A loop methionine is the most distinctive residue of this site on a DUF4232 domain-containing protein from Streptomyces. All three helices of a 63-residue minibinder gather around it.

Target sequence: MRGQGRAKRIGAGAGAMALAWVLVGCDSAMEAIGESLPTRRAEPCPEGGVRLAEGEGNSAMGLRVTDFQLVNCGWAAYVLEGYPEIRLLDGEDRPLQVDIGHGTNGVTSSAAGGDAPPQRVTLQPGQAATTRLLWRNLVTDSTVPAAEGRVLELVPKPGAPRLTLRLSAPVDLGNTGKLGLSAWSAFAR

Starting binder sequence: MSYLEKKMRENFQEDLKFFGEFDSDDESFPSYANKKEFYNILLKEYSEEEIKDYVEFAKKYLQ

Here is the predicted structure of the unmutated complex.
Amino acid sequence: MRGQGRAKRIGAGAGAMALAWVLVGCDSAMEAIGESLPTRRAEPCPEGGVRLAEGEGNSAMGLRVTDFQLVNCGWAAYVLEGYPEIRLLDGEDRPLQVDIGHGTNGVTSSAAGGDAPPQRVTLQPGQAATTRLLWRNLVTDSTVPAAEGRVLELVPKPGAPRLTLRLSAPVDLGNTGKLGLSAWSAFAR
Amino acid sequence: MSYLEKKMRENFQEDLKFFGEFDSDDESFPSYANKKEFYNILLKEYSEEEIKDYVEFAKKYLQ
Repeated sequence: MRGQGRAKRIGAGAGAMALAWVLVGCDSAMEAIGESLPTRRAEPCPEGGVRLAEGEGNSAMGLRVTDFQLVNCGWAAYVLEGYPEIRLLDGEDRPLQVDIGHGTNGVTSSAAGGDAPPQRVTLQPGQAATTRLLWRNLVTDSTVPAAEGRVLELVPKPGAPRLTLRLSAPVDLGNTGKLGLSAWSAFAR
Repeated sequence: MSYLEKKMRENFQEDLKFFGEFDSDDESFPSYANKKEFYNILLKEYSEEEIKDYVEFAKKYLQ
């Protein structure tokens, strides 16, 4: 990757093709599958009507935040409230031993945000919700092994089928062993 | 180079990338809002002066 030209991401996944296509397809008023469906057929909707997607993340000063989206790809409204249940697996699909708690879970002060109380989120088909993971990637004790999550397992609400997502950006905990998890909120992009 | 030293250098490089992009991005760019939200999280942990001092230290360390 060249450091010149600054990574403004002008073409960030959007290439001219993708942008133009989306605008035209969505306005067709097609039962057909405008951009809301066209090339997507390759990925069936999981059991339960929702799909898990890896969202945006940021990191600085040892603090890490990554969002995950739950997309209603089903036919009916999908109601969420509270927090997902999650587990992280390493690169050999073994569960990580990590303290996962709601809100900041002591990763930051409680004033740092992410502690908004749970709200009911109703997703119409095509809408998404977000949950956020918060952690630090520090190594503070050379006798405690570093941990790295490569797979996210998530249950959106009690009784729902488990979803699995292989992460493109690993959850690199170092050896801090703590992870904060936000309540579901409506995704707006 | 020790594991801890390597980790610290990688984190400083990542830090300078984030703060450099944040300073240079126009508020109209799609990624700016997400970066601003994250920066506001940092501001609940650190003052702007502390962040500035940290960035200057990271620059010197990587020279």

The methionine is target Met61. Binder helix 1 runs from the target's Val139 past Asp172 and Arg64 to Ala60 and Met61. Helix 2 crosses target residues Glu56 to Val65 and reaches Ser109, Arg132 and Arg136, while helix 3 rests on Met61 itself. All structures and effects on binding described here are computed rather than measured, and may be mistaken. Each variant is made from the best design so far and compared with it.

## Variant 1: Y54H

Y54H, in helix 3, comes out ahead in the prediction and is carried forward. The smaller histidine ring lies against target Met61, as the tyrosine did. Elsewhere, binder Asp15 loses its packing with target Ala60, and binder Leu42 with Met61. The contacts do not explain the gain.

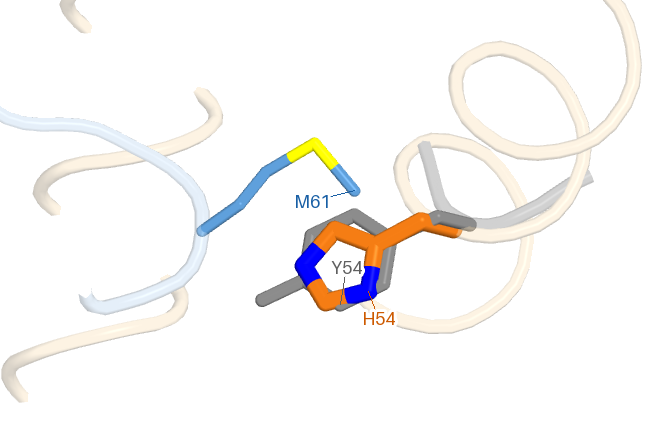
Y54H beside target Met61, with the old side chain in gray, the new one in orange and the target in blue. In every panel, a dashed line is a polar contact in that particular model; the description keeps to bonds found in a majority of the models.

## Variant 2: E45G

With E45G, in helix 2, predicted affinity falls sharply, so Glu45 stays. The glutamate rests against target Thr108, hydrogen-bonds to the backbone and side chain of Ser109, and forms a salt bridge with Arg136. Glycine only grazes Thr108 and Ser109. Losing this polar network is the likely cause, perhaps compounded by glycine's tendency to destabilize helices.

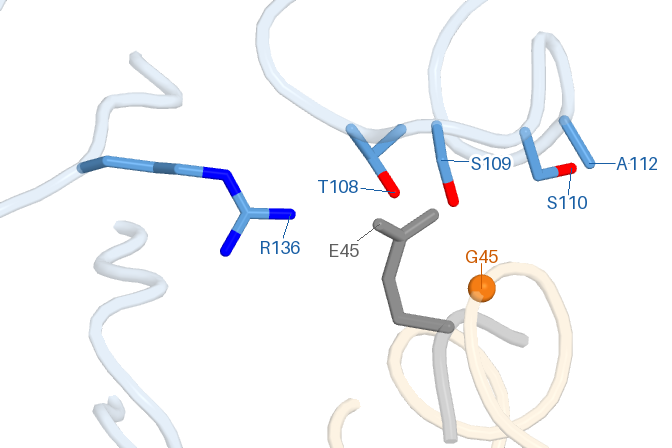
E45G with target Thr108, Ser109, Ser110, Ala112 and Arg136.

## Variant 3: I41V

The helix 2 mutation I41V scores below the best design so far and is dropped. Isoleucine only brushes target Leu63, Val65 and Arg132, and valine makes similarly faint contact with Leu63 and Thr108. Binder Tyr32 and Ala33 gain contacts, but binder Glu37 loses its salt bridge to target Arg132, and binder Asn34 leaves target Glu56 and Asn58. The cost may come from this rearrangement around the shorter side chain.

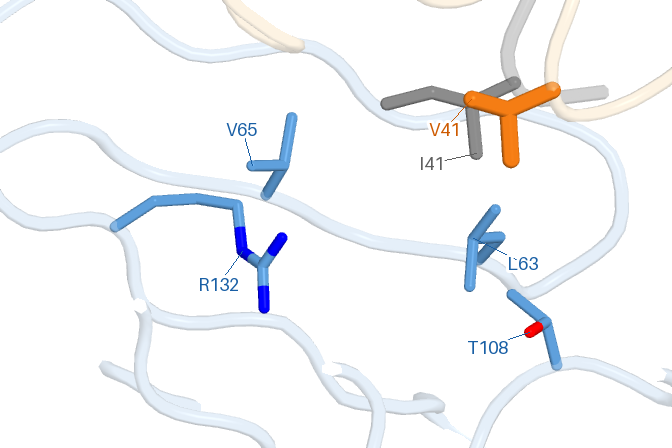
I41V with target Leu63, Val65, Thr108 and Arg132.

## Variant 4: F18N

For F18N, in helix 1, the predicted effect is negative, and Phe18 is retained. The ring covers target Asn58 and Ala60, whereas asparagine keeps Asn58 and hydrogen-bonds to Ser59. Binder Asp15 gains contacts, including a salt bridge to target Arg64, but binder Phe19 and Ile51 come away from target Met61. The new polar bonds apparently do not make up for the lost nonpolar packing.

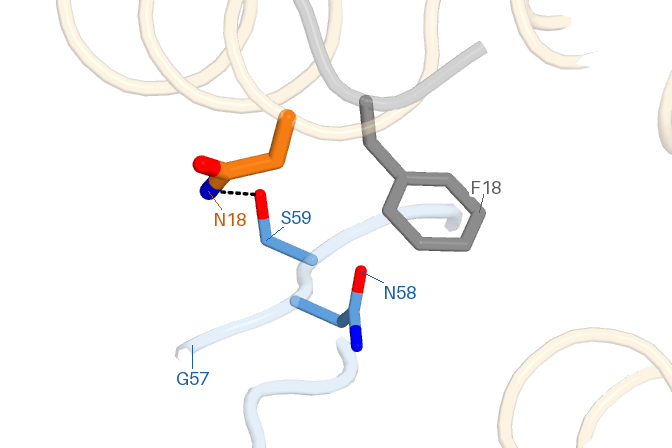
F18N near target Gly57, Asn58 and Ser59, with the old binder overlaid on the new pose.

## Variant 5: E45D

E45D leaves predicted affinity about the same and is not adopted. Although a methylene shorter, aspartate reproduces the glutamate's contacts from helix 2 to target Thr108, Ser109 and Arg136. Taken with E45G, this suggests that the carboxylate matters more than its exact reach.

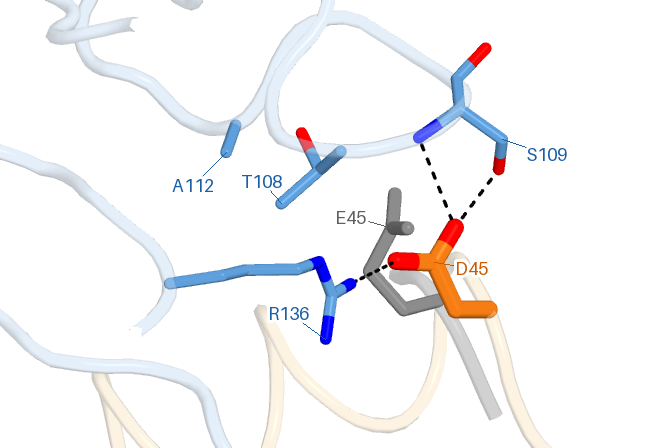
E45D with target Thr108, Ser109, Ala112 and Arg136.

## Variant 6: L4M

L4M, near the start of helix 1, scores about level with the best design so far, so Leu4 remains. Both side chains lean on target Val139. Methionine also reaches target Thr140, and binder Tyr3 picks up target Ala146, but extra packing at this edge seems to add little.

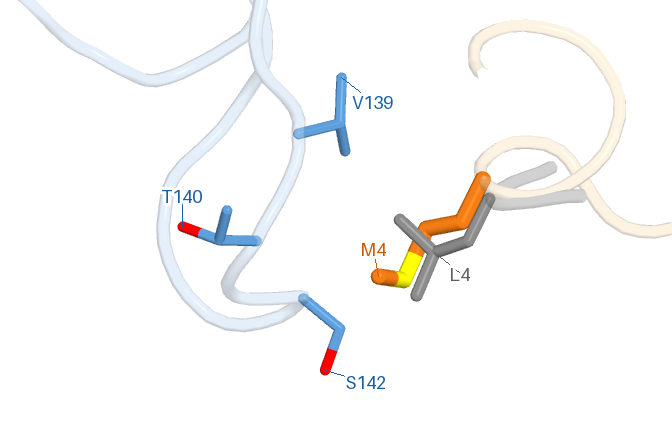
L4M beside target Val139, Thr140 and Ser142.

## Variant 7: K7R

With K7R, in helix 1, predicted affinity rises, and the mutation is kept. Arginine preserves the lysine's packing against target Val139 and its salt bridge to Asp172, and adds a hydrogen bond to the Asn137 backbone. Its broad guanidinium group can serve several acceptors at once, which plausibly explains the gain, although the binder also shifts on the target.

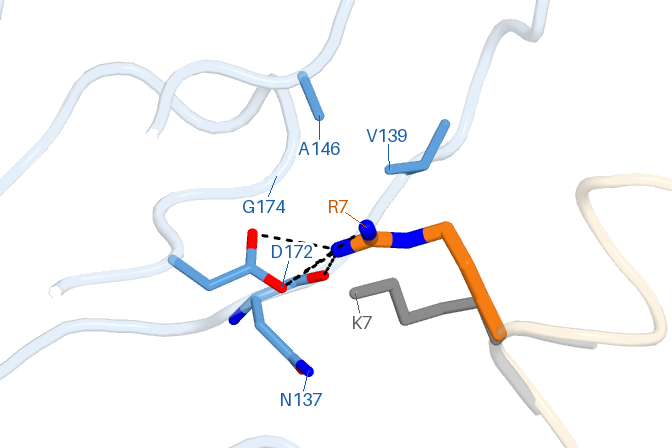
K7R among target Asn137, Val139, Ala146, Asp172 and Gly174.

## Variant 8: D15Y

D15Y, in helix 1, comes out far behind in the prediction and is discarded. Aspartate hydrogen-bonds to the backbone of target Met61; tyrosine instead presses against Ala60 and Met61. The binder moves, its Phe19 loses both of those residues, and its Leu42 loses target Leu63. The bulky ring probably crowds out neighboring packing as well as removing a polar anchor.

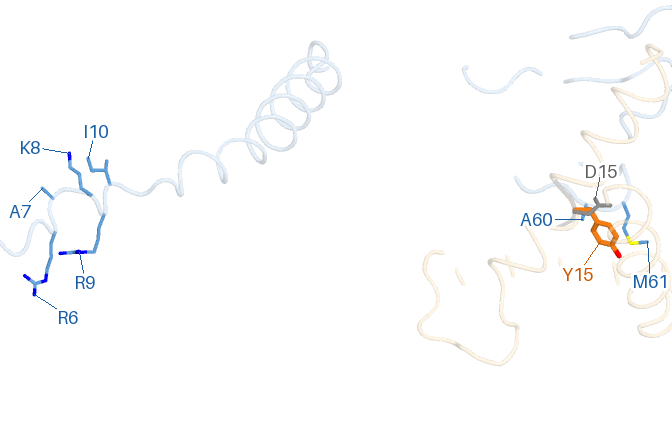
D15Y with target Ala60, Met61 and the stretch from Arg6 to Ile10.

## Variant 9: I41M

The predicted effect of I41M is neutral, and Ile41 stays in helix 2. Where isoleucine hardly reaches the target, methionine settles against its Val65, Ala112 and Arg132. The pose changes, and binder Asn34 trades its hydrogen bond with target Asn58 for one with Glu56. Extra length thus appears tolerated but unrewarded.

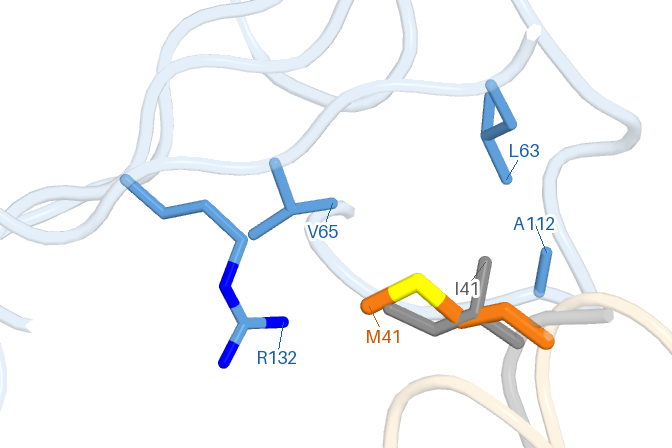
I41M with target Leu63, Val65, Ala112 and Arg132.

## Variant 10: E14I

E14I, in helix 1, makes little difference to predicted affinity and is set aside. A salt bridge with target Arg64 gives way to packing against target Ser59, and the binder repositions. Either the salt bridge contributes little or the new packing offsets its loss.

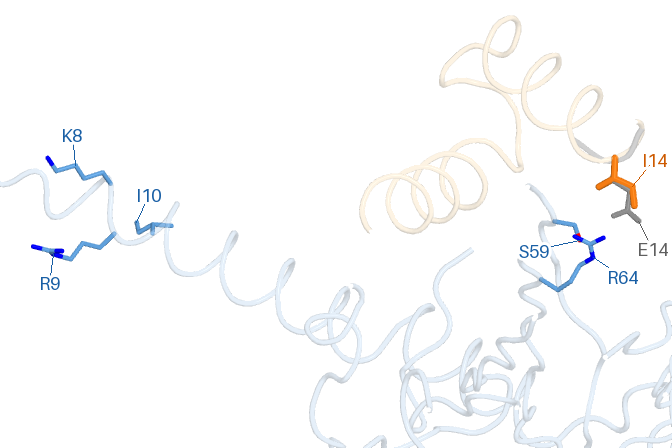
E14I with target Ser59, Arg64 and Lys8 to Ile10.

## Variant 11: E10L

E10L, also in helix 1, scores on a par with the best design so far and is not kept. Neither glutamate nor leucine makes a lasting contact with the target, which fits the neutral result despite some movement of the binder.

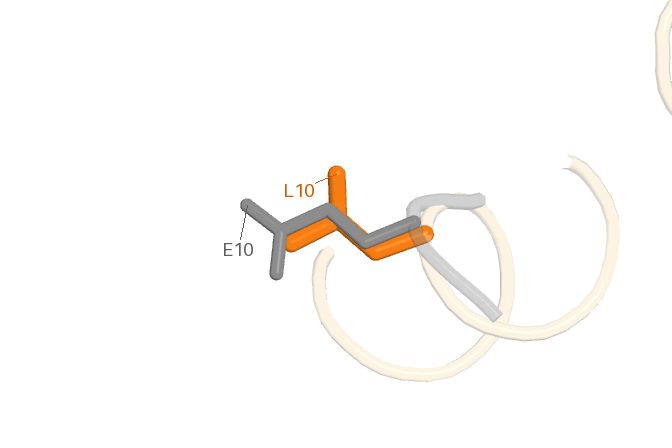
E10L, with no target residue near enough to be drawn.

## Variant 12: E14W

E14W comes out about even in the prediction, leaving Glu14 in place. Like isoleucine, tryptophan gives up target Arg64 and rests on Ser59. In the altered pose, binder Ser31 and Lys35 gain hydrogen bonds to target Glu56 and Asn58, respectively. Position 14 seems to accept very different sizes and chemistries.

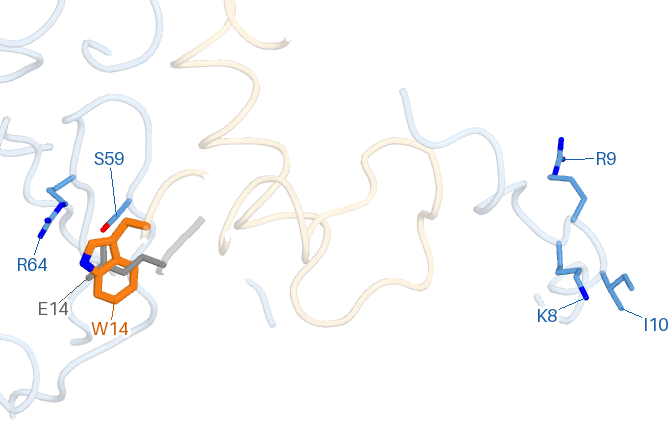
E14W with target Ser59, Arg64 and Lys8 to Ile10.

## Variant 13: D25M

D25M, in the loop between helices 1 and 2, scores above the best design so far and is carried forward. Neither aspartate nor methionine touches the target consistently. The binder resettles, and its Lys35 gains a hydrogen bond to target Asn58, but that bond also appears with E14W without a net benefit. The effect is presumably indirect, and the contacts leave it unexplained.

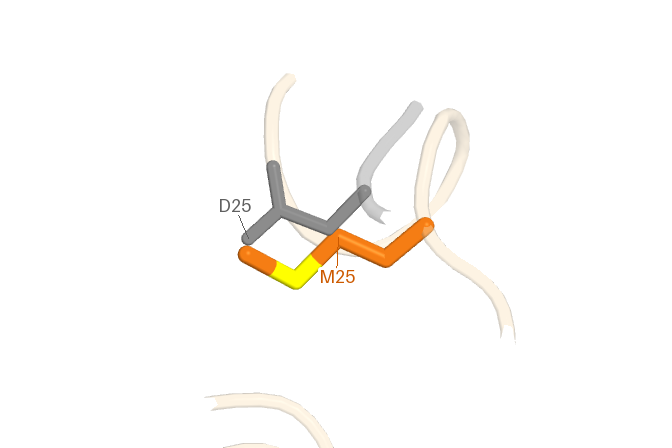
D25M, with no target residue close enough to appear.

## Variant 14: S31N

With S31N, early in helix 2, predicted affinity is essentially unchanged, and Ser31 is retained. Serine just skims target Glu56, while asparagine lies against it and hydrogen-bonds to both Glu56 and Arg189. These bonds may do little more than replace bonds to water.

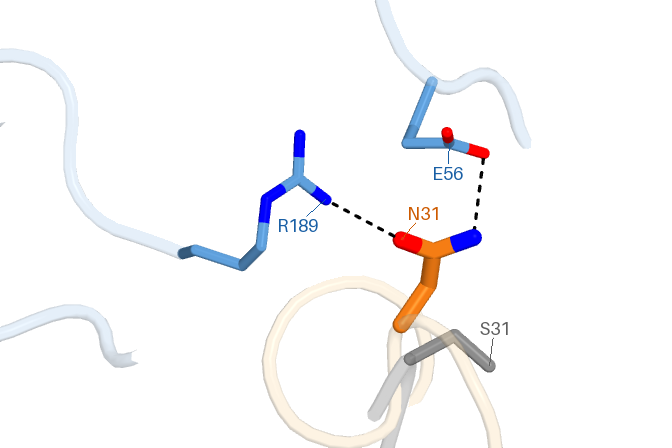
S31N with target Glu56 and Arg189.

## Variant 15: F38H

F38H, in the middle of helix 2, has a negative predicted effect and is not adopted. Phenylalanine sits among target Asn58, Ser59, Ala60, Leu63 and Val65. Histidine keeps most of this packing and hydrogen-bonds to the backbone of Ala60 and Leu63. Binder Ile41 and Leu42 gain packing, but binder Lys44 leaves target Ala111, and binder Glu45 loses its bond to the side chain of target Ser109. This partly hydrophobic patch probably suits the larger, nonpolar ring better.

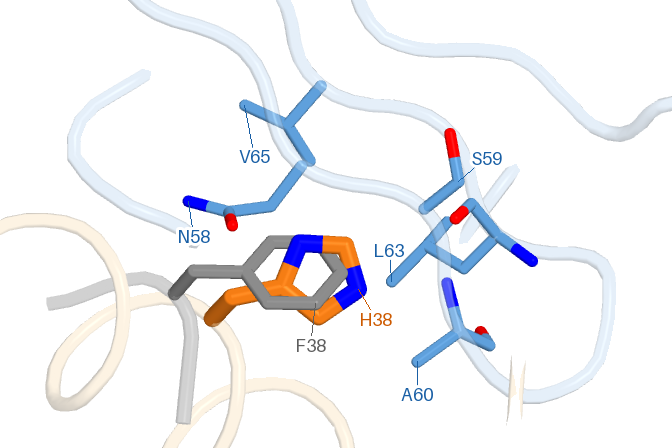
F38H among target Asn58, Ser59, Ala60, Leu63 and Val65.

## Final design and target preferences

The best design overall is K7R/D25M/Y54H. It comes out far ahead of the starting design in the prediction, and its interface is modelled with confidence.

Final binder sequence: MSYLEKRMRENFQEDLKFFGEFDSMDESFPSYANKKEFYNILLKEYSEEEIKDHVEFAKKYLQ

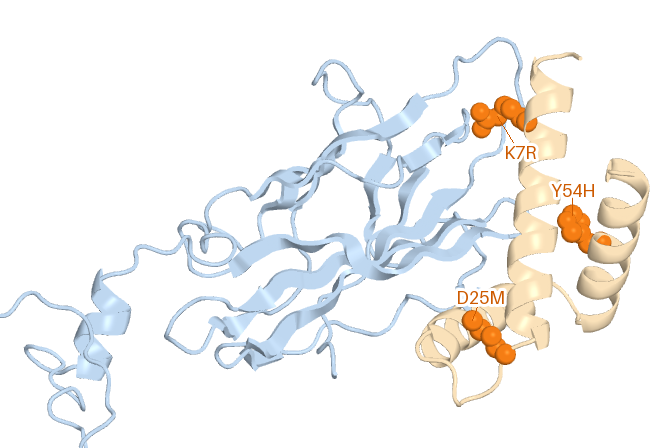
The final complex, with the target in pale blue, the binder in pale orange and the K7R/D25M/Y54H side chains as orange spheres.

The predictions favor a nonpolar center with precisely placed polar anchors. Binder Phe18 and Phe38 supply hydrophobic rings over the target stretch from Asn58 to Val65, while binder Phe19, Tyr46, Ile51 and His54 surround target Met61. The favored anchors are arginine at binder position 7 for target Asp172 and the Asn137 backbone, a compact aspartate at 15 for the Met61 backbone, and either acidic residue at 45 for Ser109 and Arg136. Histidine at 54 and methionine at 25 are also preferred, for unclear reasons.

Binder positions 4, 10, 14 and 31 tolerate the mutations tried, and position 41 accepts isoleucine or methionine. The predictions argue against removing the carboxylate at 45, placing a bulky ring at 15, shortening 41 to valine, or exchanging the phenylalanines at 18 and 38 for polar side chains, even ones that make new hydrogen bonds.